The target is a four helix bundle protein from the PVC group, and the binder is a nanobody. Residues are numbered sequentially along each chain as shown.

Target sequence: MPENSKKYDLEERTFEFARDVRVFVRKLKKDIPNIEDSKQLVRASGSVGANYIEANEALSKKDFIMRIKICRKEAKESVFWLKLISAEDDSSLEKERQRLLQEGI

Starting nanobody, the first running best: EVKLVESGGGLVQPGGSLRLSCAASGSISSFAAVGWYRQTPGKQRDLVADIRNNGGTFYGDSVKGRFTISRDNTKNTVYLQMNSLKPEDTAVYYCYGELLFNLEYWGQGTQVTVSS

Modelled complex:
């Protein structure tokens, strides 16, 4: 009687995206552009999941769609910051950046 | 590339039933909501029903109690069971999918005609 789809819950997926971003950011080289862009990435990636949780509590279709559009905006912003961040000297970190980019798309 | 394909439309008498299917070429578990809109000529598309990723549903007021939406994630298919059909339900029914990260998708539409 397992009733959940173990790994494809969107609340869990958006949480994991935010968590994986934070792990990625902790490993980055701390130059000024990466520091500033990482602050924006951490905020935007967390906002995807936070707004999706609010969408799941929506009382109307209109409110649900409004929240989903906010989630989409924050996901696009996360992708933008991921594109700007440099992991140039670490091929495993560059692979993780690409994986996170694909997840946010 | 996600493609949504509707089937099950047709001609039915008032009081009859139809079941619409919407098959997706990709996983519907990635959609925040999947469902159906309908359109009569010269009017905007109206929500019929959708089912959200968490299982919650919305129904249009005019179909509530008569239509039931369901999904089968293993078949990547969403179903709309339409009971007690009325002439006012005559429309083109479009499957639609709302994605969280980007892109919404629309099917090509299937005609439902309720006529005596």
């Amino acid at each position: 009687m397992p009733e959940n789809s173990k790994k494809y819950d969107l609340e869990e997926r958006t949480f994991e995206f935010a968590r994986d971003v934070r792990v990625f950011v902790r490993k980055l080289k701390k130059d000024i552009p990466n520091i500033e862009d990482s602050k924006q990435l951490v905020r935007a990636s967390g906002s995807v999941g936070a707004n999706y949780i609010e969408a799941n509590e929506a009382l109307s279709k209109k409110d649900f769609i409004m929240r989903i559009k906010i989630c989409r905006k924050e996901a696009k912003e996360s992708v933008f910051w991921l594109k700007l961040i440099s992991a140039e000297d670490d091929s495993s970190l560059e692979k993780e950046r690409q994986r996170l980019l694909q997840e946010g798309i | 590339e996600v493609k949504l394909v509707e089937s099950g439309g047709g001609l039915v008498q008032p009081g009859g039933s139809l079941r619409l299917s919407c098959a997706a070429s990709g996983s519907i578990s990635s959609f925040a909501a999947v469902g159906w809109y309908r359109q009569t000529p010269g009017k905007q598309r109206d929500l019929v029903a959708d089912i959200r990723n968490n299982g919650g549903t919305f129904y249009g007021d005019s179909v509530k109690g008569r239509f039931t939406i369901s999904r089968d994630n293993t078949k990547n298919t969403v179903y709309l069971q339409m009971n007690s059909l009325k002439p006012e339900d005559t429309a083109v029914y479009y499957c639609y999918g709302e994605l969280l990260f980007n892109l919404e998708y629309w099917g090509q539409g299937t005609q439902v005609t309720v006529s005596s």

The structures and the outcomes alike were computed, and nothing was tested in the laboratory.

The first design carried S29N/A32Y/N53D/N54D, two edits in CDR1 and two in CDR2. It was predicted to be strongly deleterious, so the starting nanobody remained the running best. There, S29 had packed against target Y8, A32 against I68, and N53 against L10, with a side-chain hydrogen bond to that residue's backbone. N54 only grazed N56. The model could not place the new side chains with confidence. Two added acids in one loop may have been unwelcome, since L10 sits next to the acidic D9 in the target's sequence.

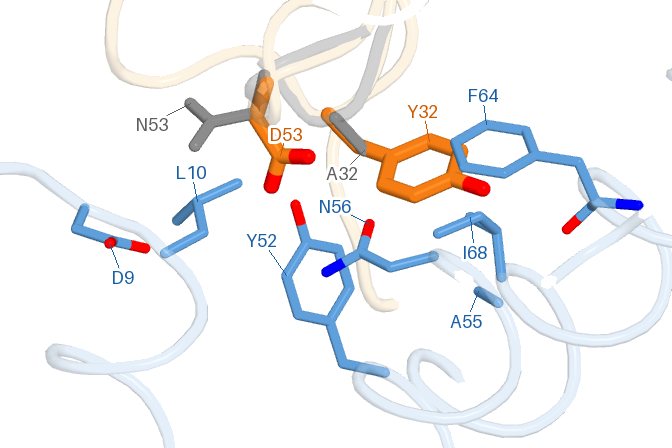
Close-up of A32Y and N53D laid onto the earlier design's pose, with target D9, L10, Y52 and I68 among the residues in blue, the old side chains gray and the new ones orange. Only one of the repeated predictions is pictured each time, with dashes for its possible hydrogen bonds; some don't hold up in repeat predictions, and the text doesn't count them.

Next came S29G/N53A/Y96N/L100Y, reaching from CDR1 to CDR3. This was a far poorer predicted binder, and none of it was kept. In the running best, Y96 hydrogen-bonded to target K61, and L100 packed on Y52 and C71. No reliable contacts could be read for the replacements. One likely cost was at position 53, because alanine's side chain cannot make the hydrogen bond that asparagine made to the backbone of L10.

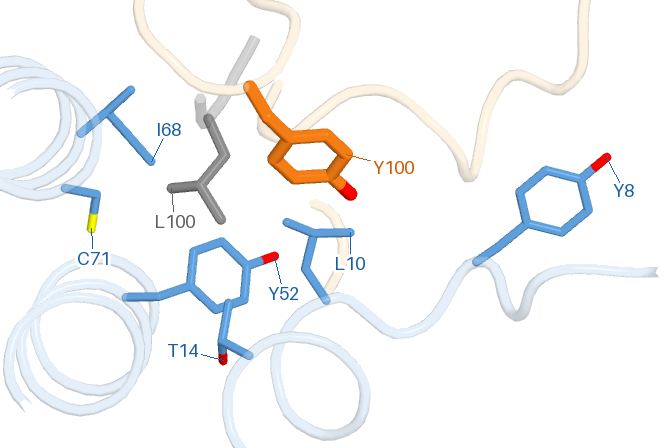
Close-up of L100Y, old side chain gray and new one orange, with target L10, Y52, I68 and C71 among the residues in blue.

The following design combined F31L/D50Y/L100D/N102Y. It was predicted to be highly harmful, and the running best was unchanged. D50, in CDR2, had formed a salt bridge with target K61, while F31 and N102 had only slight contact, with L10 and R72. The modelled pose of the variant was too uncertain to interpret. Still, tyrosine has no negative charge to offer K61, which probably hurt.

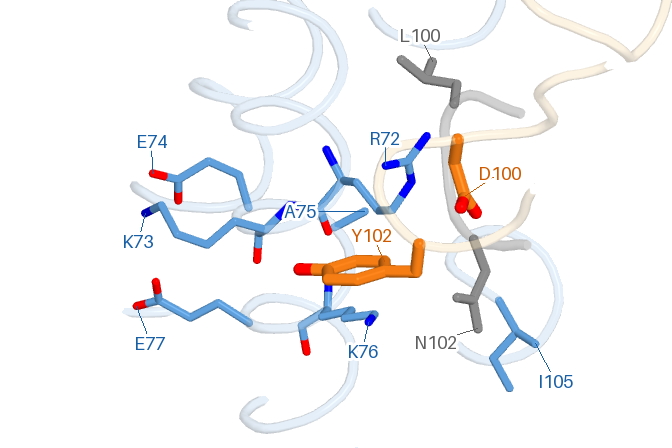
Close-up of L100D and N102Y laid onto the earlier design's pose, old side chains gray and new ones orange, with target R72, A75, K76 and I105 among the residues in blue.

Then R52N/E98Y/L99N/F101Y was tried, with three of the four edits in CDR3. The prediction was again heavily deleterious, and the edits were dropped. Before the change, R52 packed on target F64, E98 packed on I65 and I68 and paired with R72, and L99 used its backbone to hydrogen-bond R72. F101 lay against V48, A75 and G104. The new contacts were unresolved. Tyrosine at 101 may have suffered from bringing a polar hydroxyl to a largely nonpolar patch.

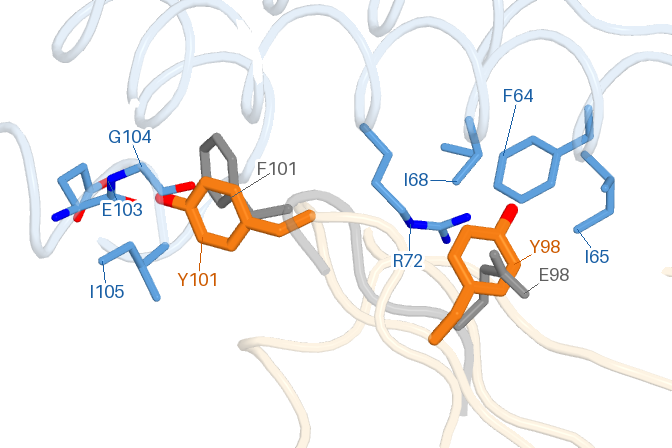
Close-up of F101Y and E98Y laid onto the earlier design's pose, old side chains gray and new ones orange, with target F64, I68, R72 and G104 among the residues in blue.

A33F/E98Y/F101Y kept two of those edits and added one in CDR1. It, too, was predicted to be far worse than the running best, which stood. A33 is a small side chain that packed on target F64. Phenylalanine is much bulkier, and the space there may not have allowed it, though the model gave no dependable placement to confirm this. The three edits cannot be separated.

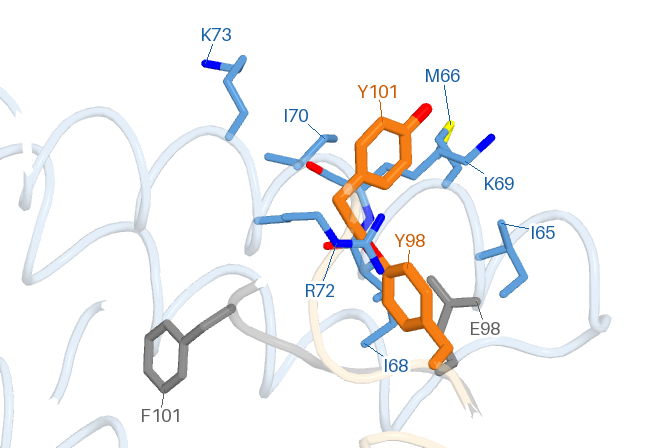
Close-up of F101Y and E98Y laid onto the earlier design's pose, old side chains gray and new ones orange, with target I65, I68, K69 and R72 among the residues in blue.

L100D was then tested by itself. This single edit in CDR3 was predicted to be severely harmful, and leucine stayed. Here the effect belongs to one residue. L100 had packed on target Y52 and C71, and aspartate put a negative charge where a nonpolar side chain had been. That loss of hydrophobic character is the likeliest reason, although the variant's own contacts were not settled.

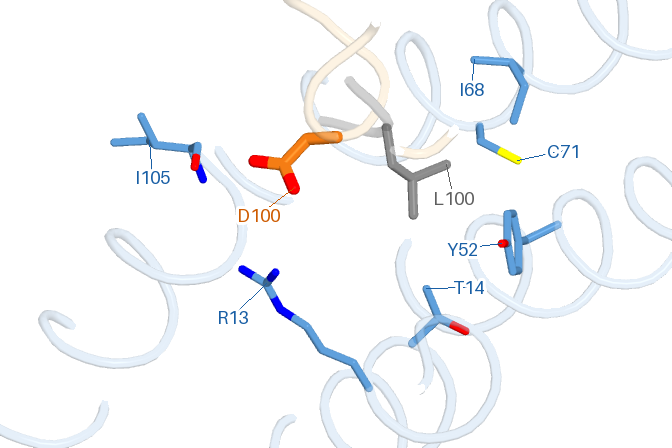
Close-up of L100D laid onto the earlier design's pose, old side chain gray and new one orange, with target T14, Y52, I68 and C71 among the residues in blue.

S30W/R52Y/E98W placed an aromatic residue in each of the three CDRs. The design was a much poorer predicted binder, and the running best did not move. S30 had made only light contact with target L10 and R13, whereas R52 packed on F64 and E98 paired with R72. The model left the new rings without a trustworthy position. Trading two charged side chains for uncharged, bulky ones may have been costly.

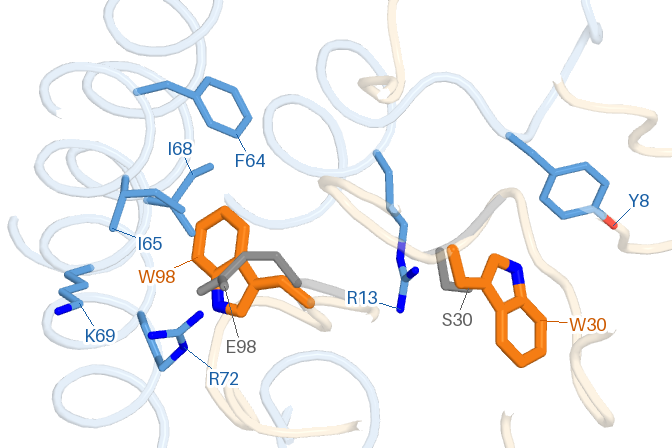
Close-up of E98W and S30W laid onto the earlier design's pose, old side chains gray and new ones orange, with target R13, F64, I68 and R72 among the residues in blue.

With A32F/Y96S/F101M/N102A, the computed result was once more very deleterious, and nothing was carried forward. A32 had packed on target I68, Y96 had hydrogen-bonded to K61, and F101 had covered V48, A75 and G104. Where the substitutes would sit remained unclear. Methionine is nonpolar but not aromatic, so losing the flat ring at 101 may have been part of the problem.

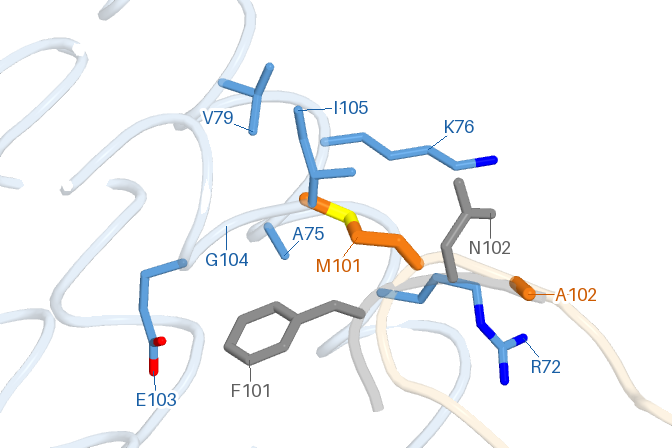
Close-up of F101M and N102A laid onto the earlier design's pose, old side chains gray and new ones orange, with target R72, A75, E103 and G104 among the residues in blue.

A33Q/N53L/E98D/L100F followed. It was predicted to be far less favorable than the running best, which was retained. E98D is instructive because it kept the negative charge facing target R72 but shortened the side chain. That may have weakened both the salt bridge and the packing on I65 and I68. N53L also removed the side chain that hydrogen-bonded to L10's backbone. With no confident arrangement and four edits together, the blame cannot be divided.

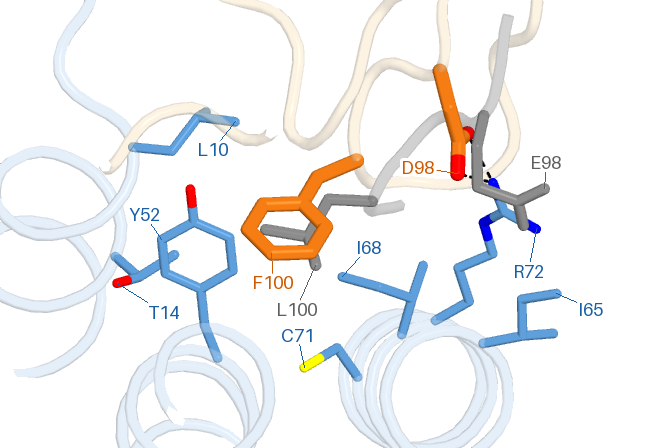
Close-up of L100F and E98D, old side chains gray and new ones orange, with target Y52, I65, I68 and R72 among the residues in blue.

L100P returned to position 100 alone. It was predicted to be clearly harmful, though not as drastically as L100D, and leucine was kept. Proline is nonpolar, so polarity is not an obvious culprit. It does restrict the backbone, which may have disturbed the way CDR3 presented this residue to target Y52 and C71. The model did not settle on a pose that could show it.

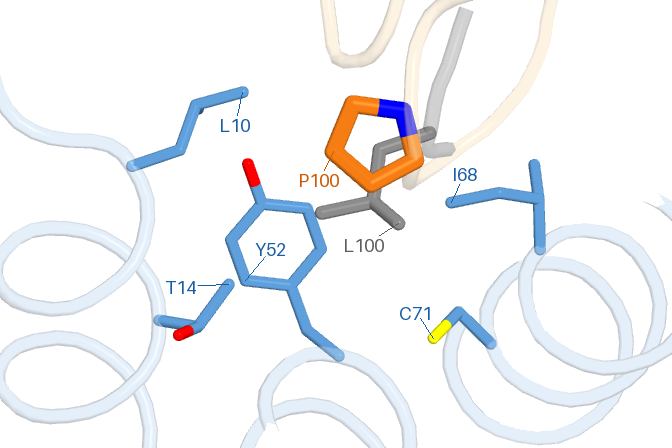
Close-up of L100P, old side chain gray and new one orange, with target L10, Y52, I68 and C71 among the residues in blue.

S29D/D50A/N53G changed CDR1 and CDR2 together. The outcome was predicted to be strongly harmful, and the running best held. The original S29 touched target Y8, D50 paired with K61, and N53 held L10. Alanine and glycine have no side-chain group able to replace those last two polar interactions, a plausible reason for the drop. The replacement contacts themselves could not be determined.

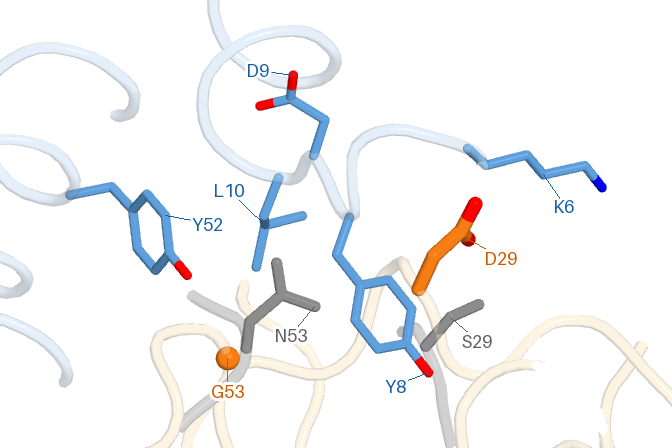
Close-up of N53G and S29D, old side chains gray and new ones orange, with target Y8, D9, L10 and Y52 among the residues in blue.

L100M, another single edit, was a plainly poorer predicted binder, so leucine remained. Methionine is also nonpolar and similar in size, yet it did not substitute well for the side chain packed on target Y52 and C71. It is unbranched and more flexible, which may matter, but the unresolved contacts do not explain the result.

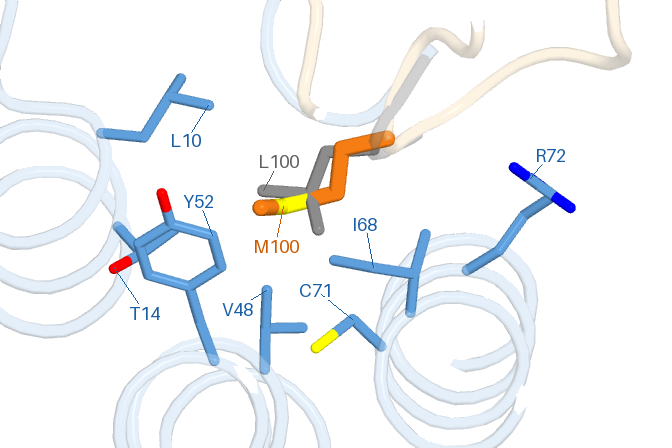
Close-up of L100M, old side chain gray and new one orange, with target L10, Y52, I68 and C71 among the residues in blue.

The next design was R52L/E98A/N102D. It was predicted to be profoundly deleterious, and the edits were set aside. R52 had packed on target F64, E98 had served both I65 and I68 and the charge on R72, and N102 had just brushed R72. Alanine at 98 gave up both charge and bulk, a probable weakness, although the variant's interface was not modelled with confidence.

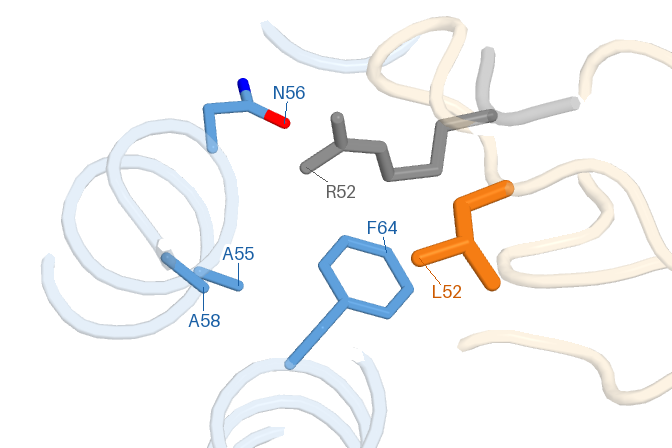
Close-up of R52L, old side chain gray and new one orange, with target A55, N56, A58 and F64 in blue.

A33F/R52K/N53Y/Y96E was predicted to be far worse, leaving the running best in place. R52K was a mild edit that kept the positive charge, and Y96E offered an acid near target K61, so charge alone gives no clear account of the result. The bulk of F33 beside F64 may have contributed. No firm contacts emerged to decide among the four.

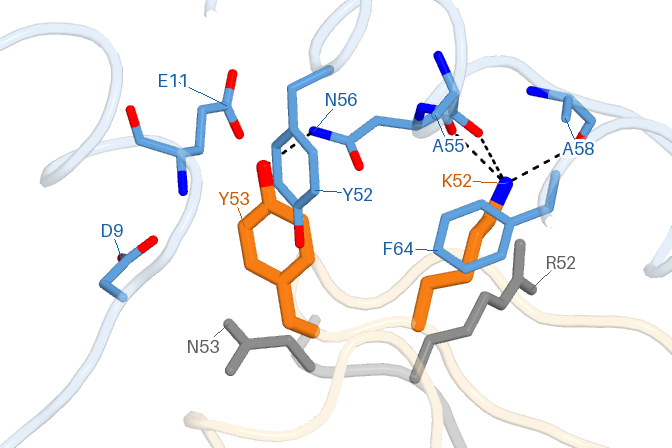
Close-up of N53Y and R52K, old side chains gray and new ones orange, with target D9, Y52, N56 and F64 among the residues in blue.

E98L/F101W/L103G/E104D rebuilt much of CDR3. It was predicted to be beneficial and became the running best, with all four edits carried forward. L98 gave up the salt bridge to target R72 but packed on F64 and I68, while D104 formed a new salt bridge with R72. W101 reached R13, T14, V48, A75, E103 and G104, and G103 added a backbone hydrogen bond to R72. Tryptophan's larger aromatic surface may have helped, but the group shares the credit.

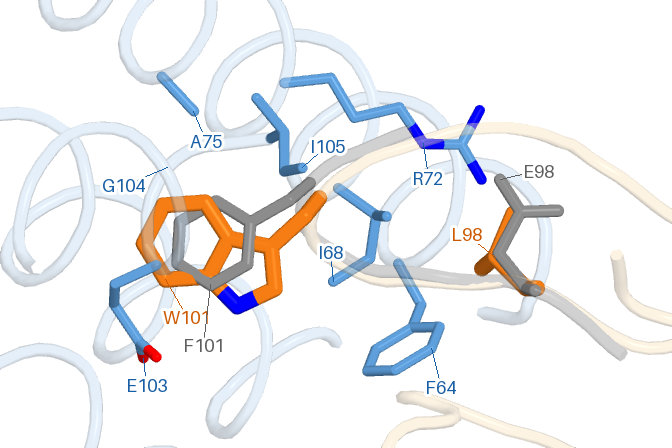
Close-up of F101W and E98L, old side chains gray and new ones orange, with target F64, I68, R72, A75 and G104 among the residues in blue.

On that new background came S30K/R52K/L99G. It was predicted to be helpful, and all three edits joined the running best. K30 packed on target R13 despite their like charges, K52 still packed on F64, and G99 kept the backbone hydrogen bond to R72. L100 gained contact with T14, but G103 lost its hydrogen bond, and D50 and F58 each lost some packing. The contacts therefore give a mixed picture, not a clear cause.

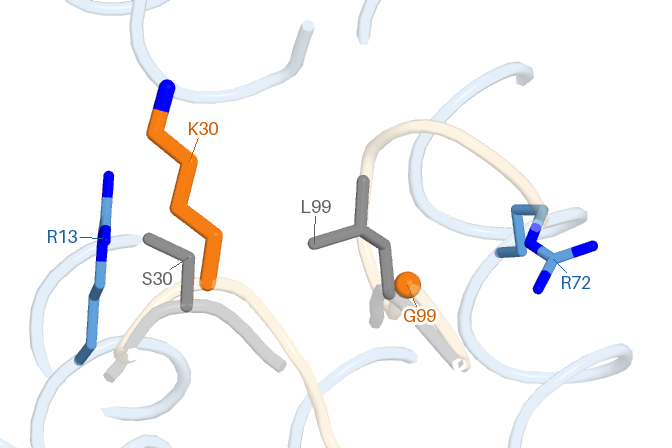
Close-up of S30K and L99G, old side chains gray and new ones orange, with target R13 and R72 in blue.

L100I was then made alone on this background. It was a better predicted binder, and isoleucine entered the running best. I100 kept leucine's packing on target L10, Y52 and C71 but lost T14. The two side chains have the same size and hydrophobic character and differ in branching, so shape may explain the gain, while the contact list does not.

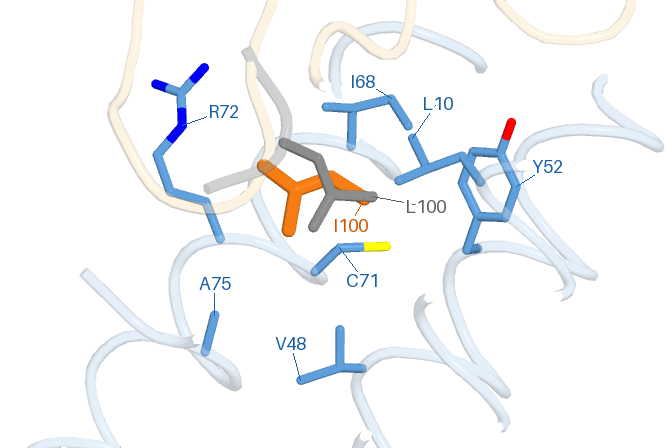
Close-up of L100I, old side chain gray and new one orange, with target L10, Y52, I68 and C71 among the residues in blue.

That was the overall best design, predicted to be far better than the starting nanobody, with a modelled interface of moderate confidence. Its sequence combines S30K/R52K/E98L/L99G/L100I/F101W/L103G/E104D.

Final nanobody: EVKLVESGGGLVQPGGSLRLSCAASGSISKFAAVGWYRQTPGKQRDLVADIKNNGGTFYGDSVKGRFTISRDNTKNTVYLQMNSLKPEDTAVYYCYGLGIWNGDYWGQGTQVTVSS

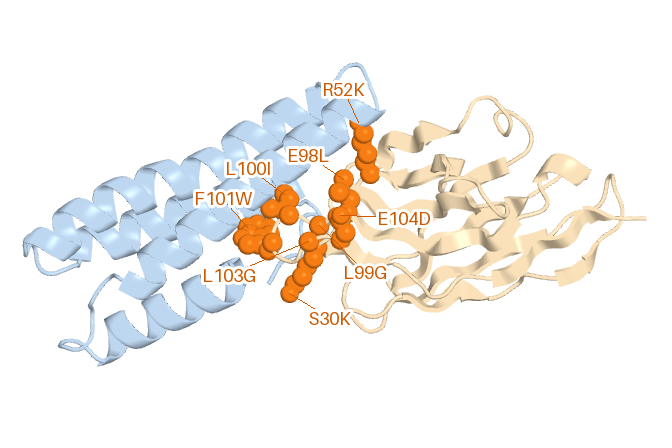
The whole final complex, with the target pale blue, the binder pale orange, and the side chains that differ from the start shown as orange spheres.

What the predictions favored was a CDR3 with a hydrophobic core and an acid beside it. Position 100 gave the clearest lesson, because it was tested alone: a branched aliphatic side chain suited target L10, Y52 and C71, isoleucine most of all, while aspartate was much worse and proline and methionine were worse. Around it, the best design used L98 against F64, I65 and I68, W101 against T14, F17, A75 and G104, and D104 to pair with R72. G99 suggests that a backbone contact with R72 can survive without a large side chain. These neighboring choices arrived in groups, so their separate values are unknown.

In CDR2, the predictions favored keeping D50 for K61 and N53 for L10, with a long, positively charged residue at 52 against F64. In CDR1, they favored leaving S29, A32 and A33 alone, and K30 was tolerated near R13. Every design that altered D50, N53, S29, A32 or A33 fared far worse, but always with other edits present. The prudent course is to avoid a charge at 100, and to be wary of bulk at 32 and 33 and of losing the polar side chains at 50 and 53.